# Substitutions in a nanobody designed against a Clostridium DUF4111 protein

The starting design was a 121-residue nanobody (VHH), modelled against a largely helical site on a DUF4111 domain-containing protein from Clostridium sp. AM29-11AC. Nothing here was made or assayed, so all structures and binding effects are predictions.

Target sequence: MYPLYTVASNYSDTLDCVEEIVNNPVYCILNLCRFYALIRDDLTLSKYDGGKWALENMDSNYNDVIKNAMEDYLSDTNNSYDNTRLKEFAGEAISLINDCVNTNKIRK

Starting nanobody: QVQLQESGGGLVQAGGSLRLSCTYSGQYSGLLATGWFRQAPGKERETVATIRSRSGGTQYADAVKGRFTISRDNAKDTVYLEMNSLKPEDTAVYYCASATVDGDGNPSVNWGQGTQVTVSS

Co-folded model of the target and the binder:
Amino acid sequence: MYPLYTVASNYSDTLDCVEEIVNNPVYCILNLCRFYALIRDDLTLSKYDGGKWALENMDSNYNDVIKNAMEDYLSDTNNSYDNTRLKEFAGEAISLINDCVNTNKIRK
Amino acid sequence: QVQLQESGGGLVQAGGSLRLSCTYSGQYSGLLATGWFRQAPGKERETVATIRSRSGGTQYADAVKGRFTISRDNAKDTVYLEMNSLKPEDTAVYYCASATVDGDGNPSVNWGQGTQVTVSS
């Protein structure tokens, strides 16, 4: 598969996380983090390292959500997540990703 | 719908240089990445170089590292492939492709029609 199809598929996966984050918070939180690192800073990171990067590069208001996902990913722990905060995180992450992706193009 | 048009192909002697251009037209809301690809007769299409929209991060096939440079000029809606130290094995049809996001937020990959590059010894 050509690399362009991979990045397009990964972007679609991040959009799906808006609906899926309450049902699969660990995957969605860390996937949003690492995709943002990829699209903003050209970093290809593991899920855990994506979370670690996000602690230094996203709003610290979400550090609890990110740290909990990182713990659950490594330790098979089962942290409790607030659904409202999960949706807020997903919305923020998508907004940041789309700021990197969006352009103003004039029809030619 | 986004359309991509390649230009700059032609016949060149080994050791020579060419600059390919890929110009976007039509409407899109976002850009994820653009790349150059090539297909020689009887061979599968292969990745030559890619550039990500925001970071400007580039990747190159091993066979072209140090000889080819991908770059982007957003003001001209154009991505370039500067090809130096050309070899006969670089002979191929070169295609531009881009991963874009439409107004509904859906990503897709769009391809140009290709431009022939022929490197003679």
């Amino acid at each position: 598969m050509y690399p362009l199809y991979t990045v397009a598929s990964n972007y679609s996966d991040t959009l799906d996380c808006v609906e899926e984050i309450v049902n699969n918070p660990v995957y969605c939180i860390l996937n949003l983090c690492r995709f943002y690192a990829l699209i903003r800073d050209d970093l290809t990171l593991s899920k855990y390292d994506g979370g670690k990067w996000a602690l230094e590069n996203m709003d610290s208001n979400y550090n609890d959500v990110i740290k909990n996902a990182m713990e659950d990913y490594l330790s098979d722990t089962n942290n409790s997540y607030d659904n409202t905060r999960l949706k807020e995180f997903a919305g923020e992450a998508i907004s940041l990703i789309n700021d990197c992706v969006n352009t103003n193009k004039i029809r030619k | 719908q986004v359309q991509l048009q390649e230009s700059g192909g032609g016949l060149v002697q080994a050791g020579g240089s060419l600059r390919l251009s890929c110009t976007y037209s039509g409407q899109y809301s976002g850009l994820l990445a653009t790349g150059w690809f090539r297909q020689a007769p009887g061979k599968e299409r292969e990745t030559v170089a890619t550039i990500r929209s925001r970071s400007g991060g580039t990747q190159y096939a091993d066979a072209v590292k140090g000889r080819f440079t991908i770059s982007r000029d957003n003001a001209k809606d154009t991505v370039y492939l500067e090809m130096n130290s050309l070899k006969p094995e670089d002979t191929a049809v070169y295609y531009c492709a881009s991963a874009t996001v439409d107004g509904d937020g859906n990503p897709s990959v769009n391809w140009g029609q290709g431009t022939q590059v022929t490197v003679s010894s």

Numbering runs sequentially along each chain and follows no antibody scheme. CDR3 and nearby framework residues covered the target's N-terminal helix, from P3 to Y11. In CDR1, the backbones of S29 and L31 hydrogen-bonded to those of target T103 and V101. In CDR2, R52 formed a salt bridge with target D42, and R54 lay against target C100. Each mutant was compared with its parent, the best design up to that point.

## L31V/G57K

L31V/G57K left predicted binding about the same. The nanobody's V31 only grazed target V101, losing the leucine's backbone hydrogen bond, while K57 packed against target D42, which the glycine had hardly reached. The salt bridge from framework D77 to target K105 also disappeared. Gains and losses may have cancelled, and the starting design remained the parent.

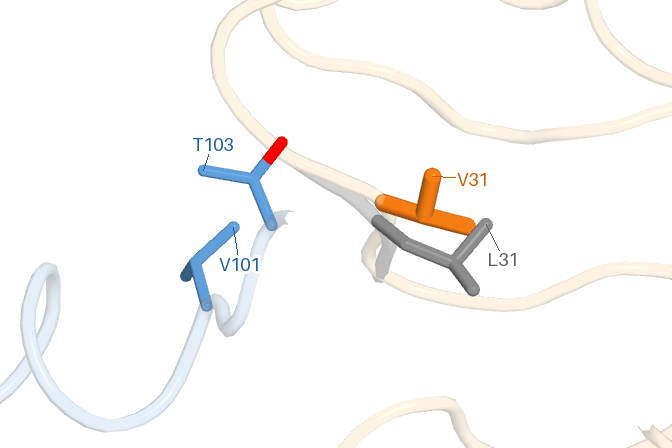
L31V near target V101 and T103, with the old side chain gray, the new one orange and target residues blue. Only one of the repeated predictions is pictured each time, with dashes for its possible hydrogen bonds; the text follows the consensus of the predictions, so the two can differ.

## R52K/G57I

This mutant was a poorer predicted binder. In CDR2, K52 kept the salt bridge to target D42 but lost the arginine's packing on target L38. I57 set a hydrophobic side chain against the same aspartate, a plausible mismatch, although either substitution could have been responsible.

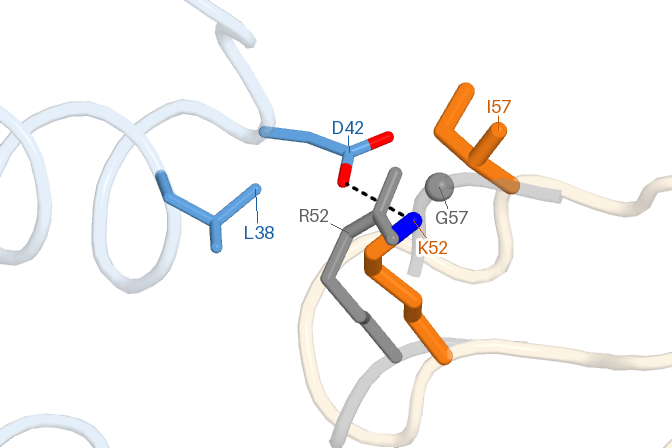
R52K/G57I with target L38 and D42.

## T34S/R54Y

T34S/R54Y gave a better predicted binder and became the parent. Nanobody position 34 only brushed target L4, before and after. Y54 kept the arginine's contact with target C100 and added packing on R40. A neutral ring probably suits a neighbouring arginine better than another positive charge does, but this mutant could not separate the substitutions.

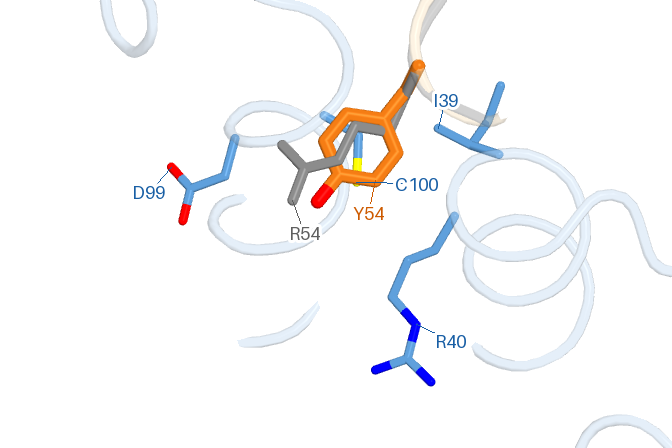
R54Y among target I39, R40, D99 and C100.

## Y54W

Tryptophan at this CDR2 position made a poorer predicted binder. It left target R40 and C100 for V7, L38 and I39, and hydrogen-bonded to the L38 backbone. The nanobody's V101 also lost its packing on the target's V101. The larger ring apparently could not take the tyrosine's place, and Y54 was retained.

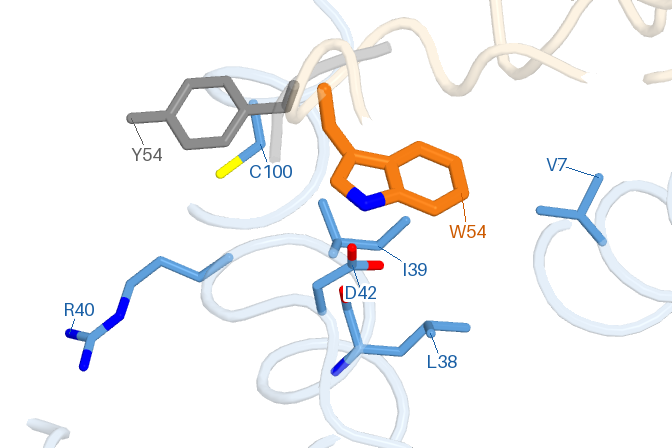
Y54W with target V7, L38, I39, R40, D42 and C100.

## S98T/P107F

With these CDR3 substitutions, the nanobody was a far poorer predicted binder. In the parent, S98 had skimmed target L4, and P107 had rested on target A8 and Y11. The mutant had no reliably modelled binding position, so its contacts could not be interpreted.

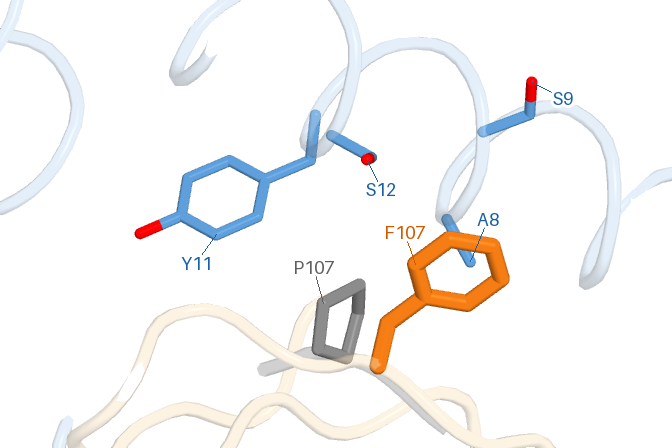
P107F beside target A8, S9, Y11 and S12.

## A97P

A97P also produced a far poorer predicted binder, with no dependable placement on the target. The alanine, at the base of CDR3, had made only glancing contact with target L4. Proline restricts the backbone and lacks an amide hydrogen, so it may have disturbed the strand leading into the loop.

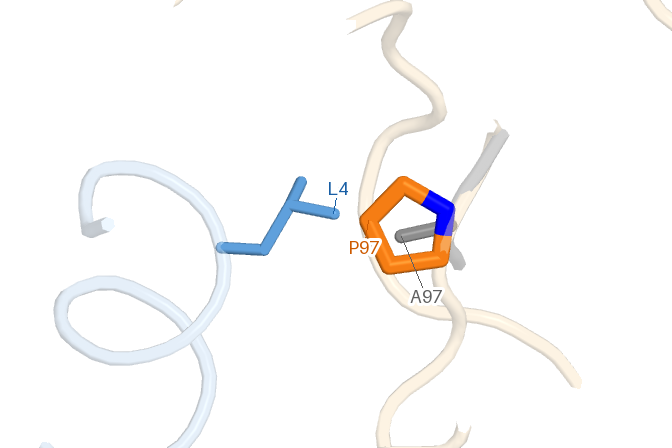
A97P near target L4, with the mutant laid onto the parent's pose.

## P107F

On its own, P107F was a far poorer predicted binder, again without a trustworthy model of the complex. This substitution was therefore enough to account for the S98T/P107F result. The compact proline had fitted against target A8 and Y11. Phenylalanine may be too bulky there, or CDR3 may depend on proline's rigidity.

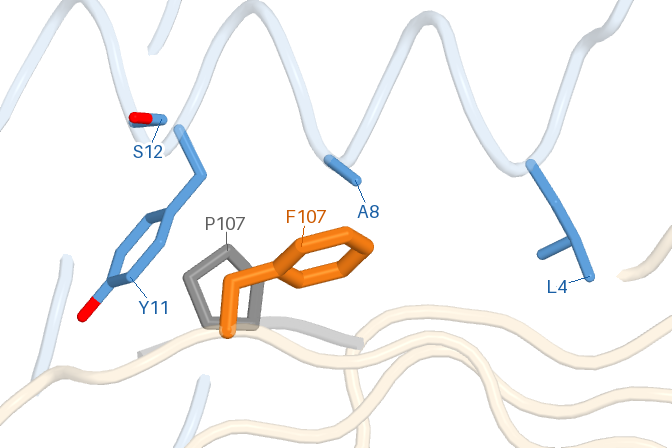
P107F with target L4, A8, Y11 and S12.

## S29I/G30Y

Changing these adjacent CDR1 residues yielded a far poorer predicted binder. I29 traded the serine's hydrogen bonds with target T103 for a backbone bond to N104 and packing on I106. Y30 hydrogen-bonded to target Y11 and packed on V101 and T103, which the glycine had only skirted. However, the nanobody shifted: L31 lost its backbone bond, and Y54 left target R40 and C100. The new contacts seemingly did not make up for that rearrangement.

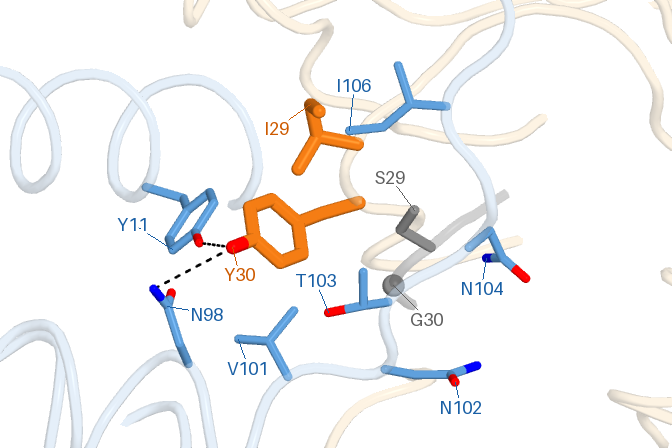
S29I/G30Y with target Y11, N98, V101 to N104, and I106.

## R52K/P107F

The R52K/P107F mutant was a far poorer predicted binder. Its placement was too uncertain to show what became of the parent's contacts, R52 with target D42 and P107 with target A8 and Y11. Since P107F alone had behaved similarly, little could be learned about the lysine.

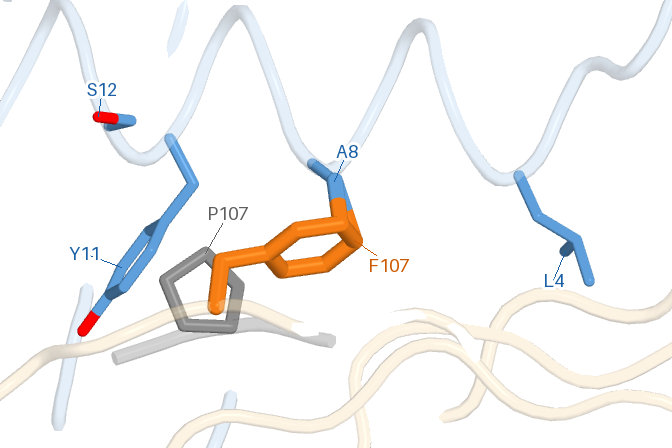
P107F near target L4, A8, Y11 and S12.

## G57R

Arginine in place of this CDR2 glycine gave a poorer predicted binder. R57 gained packing and a salt bridge with target D42, while in CDR3 the nanobody's V101 lost contact with the target's V101. An exposed salt bridge often contributes little, because both charges already interact well with water, and this one may not have offset the lost packing.

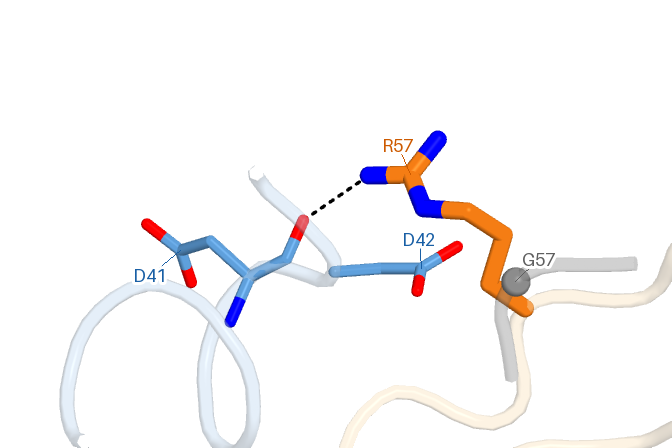
G57R beside target D41 and D42.

## R52I

R52I was a better predicted binder and was carried forward with T34S/R54Y. The nanobody gave up the salt bridge from position 52 to target D42, and the isoleucine packed on target I39 instead. S55 gained contact with target D41, and P107 with target S12. Hydrophobic packing appeared to be worth more here than the charge pair.

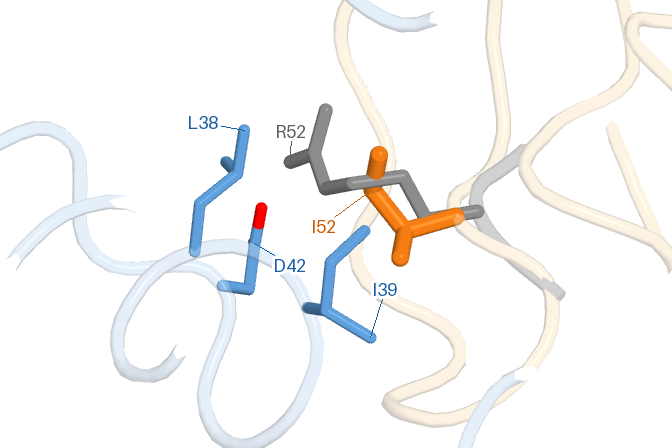
R52I with target L38, I39 and D42.

## S55E/G105D

Adding these acidic residues made a poorer predicted binder. In CDR2, S55 had nestled against target D41 and D42, whereas E55 brought a like charge close to D41. In CDR3, D105 pressed a carboxylate against hydrophobic target L15, which the glycine had scarcely touched. Both pairings looked unfavorable, but neither was examined alone.

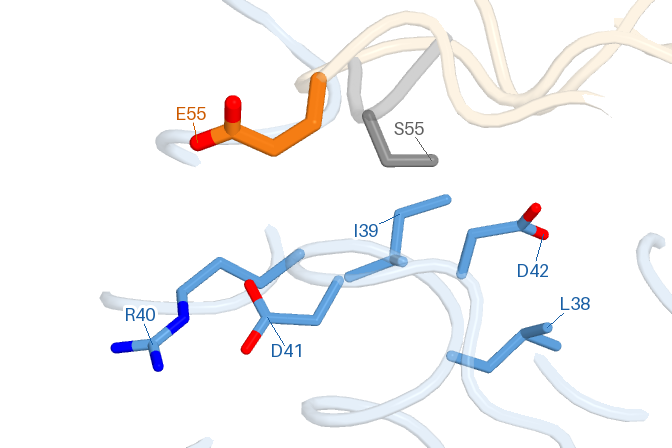
S55E with target L38, I39, R40, D41 and D42.

## G30Q

The single CDR1 substitution G30Q resulted in a far poorer predicted binder. Glutamine packed on target V101 and hydrogen-bonded to N102, but the nanobody moved, and S29 and L31 lost their bonds to target T103 and V101. Together with S29I/G30Y, this suggested that glycine's small size or backbone freedom lets the loop lie close to the target.

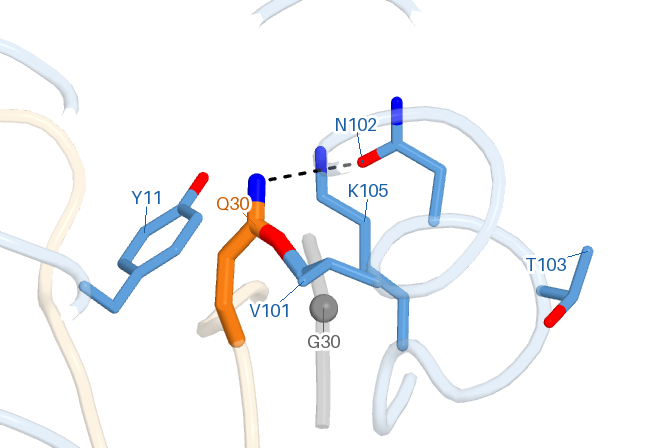
G30Q with target Y11, V101, N102, T103 and K105.

## L31A/G35N

L31A/G35N was a far poorer predicted binder. A31 lost the backbone bond to target V101. N35 hydrogen-bonded to the backbone of target Y2 and packed on L4, which the glycine had only brushed. Meanwhile, framework F37 lost its packing on that leucine, and D77 its salt bridge to target K105. L31V/G57K had tolerated losing the same backbone bond and salt bridge, so crowding around target L4 or the smaller alanine may have mattered more.

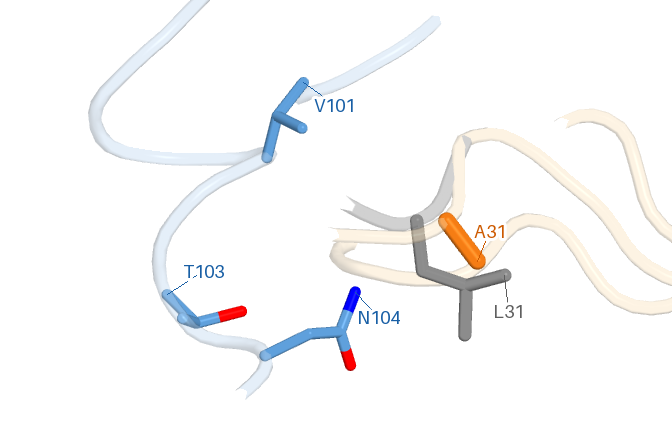
L31A near target V101, T103 and N104.

## Y54R

Restoring the original arginine made the nanobody a poorer predicted binder. R54 still touched target C100 and hydrogen-bonded to the D99 backbone, but the packing on target R40 was gone, as was the contact between nanobody S55 and target D42. This reversion showed that tyrosine itself helped the prediction, at least alongside S34 and I52.

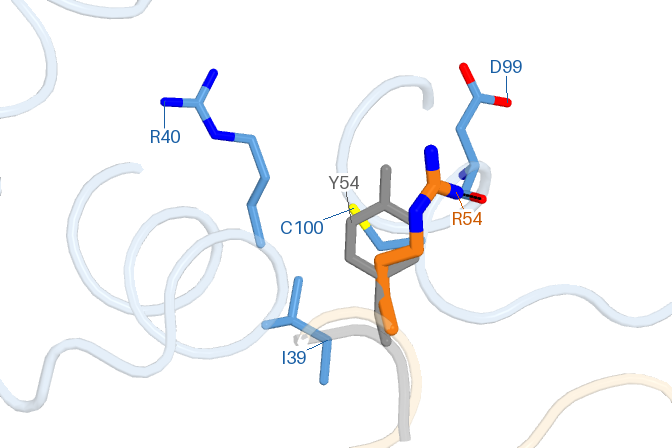
Y54R among target I39, R40, D99 and C100.

## Y54L

Leucine at position 54 was likewise a poorer predicted binder than its tyrosine parent. It moved from target R40 and C100 to V101 and T103, and nanobody S55 lost contact with target D41 and D42. Of the residues tried here, only tyrosine spanned R40 and C100, suggesting that shape counted for more than hydrophobicity alone.

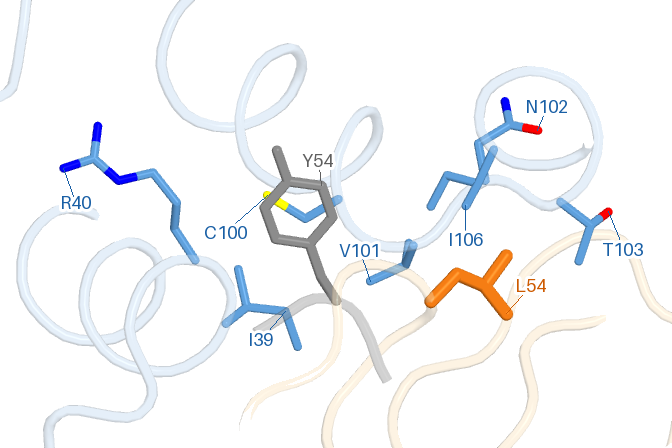
Y54L with target I39, R40, C100 to T103, and I106.

## The final design

The best design carried T34S/R52I/R54Y. It was a far better predicted binder than the starting nanobody, and its interface was modelled with confidence.

Final nanobody: QVQLQESGGGLVQAGGSLRLSCTYSGQYSGLLASGWFRQAPGKERETVATIISYSGGTQYADAVKGRFTISRDNAKDTVYLEMNSLKPEDTAVYYCASATVDGDGNPSVNWGQGTQVTVSS

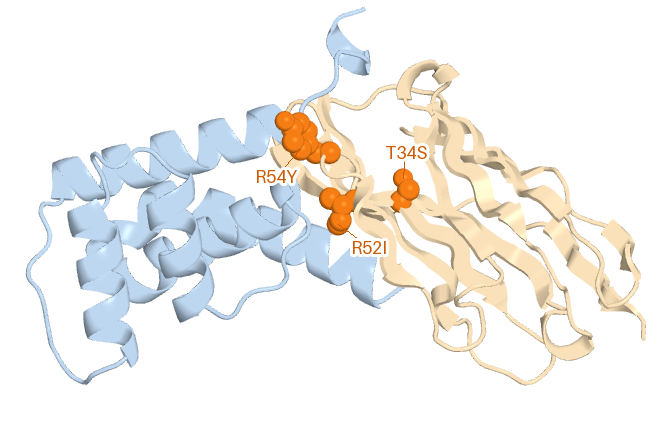
The final complex, with the target pale blue, the nanobody pale orange and the side chains that differ from the start as orange spheres.

## What this target wants from a binder

The predictions favor hydrophobic and aromatic coverage of the target's N-terminal helix, supplied by nanobody L32, F37, V101, V109 and W111, with a compact proline at 107 against target A8 and Y11. In CDR1, they favor glycine at 30, flanked by residues whose backbones pair with target T103 and V101. In CDR2, they favor isoleucine at 52 against target I39, tyrosine at 54 across target R40 and C100, and probably a small, neutral residue at 55 beside the acidic D41 and D42. The contribution of nanobody S34 was never isolated.

The predictions argue against phenylalanine at nanobody position 107, proline at 97 and large side chains at 30. Acidic residues at 55 and 105 and asparagine at 35 are also suspect, though they appeared only in combinations. Salt bridges to target D42 brought no evident advantage, and added contacts generally did not help when they displaced existing ones.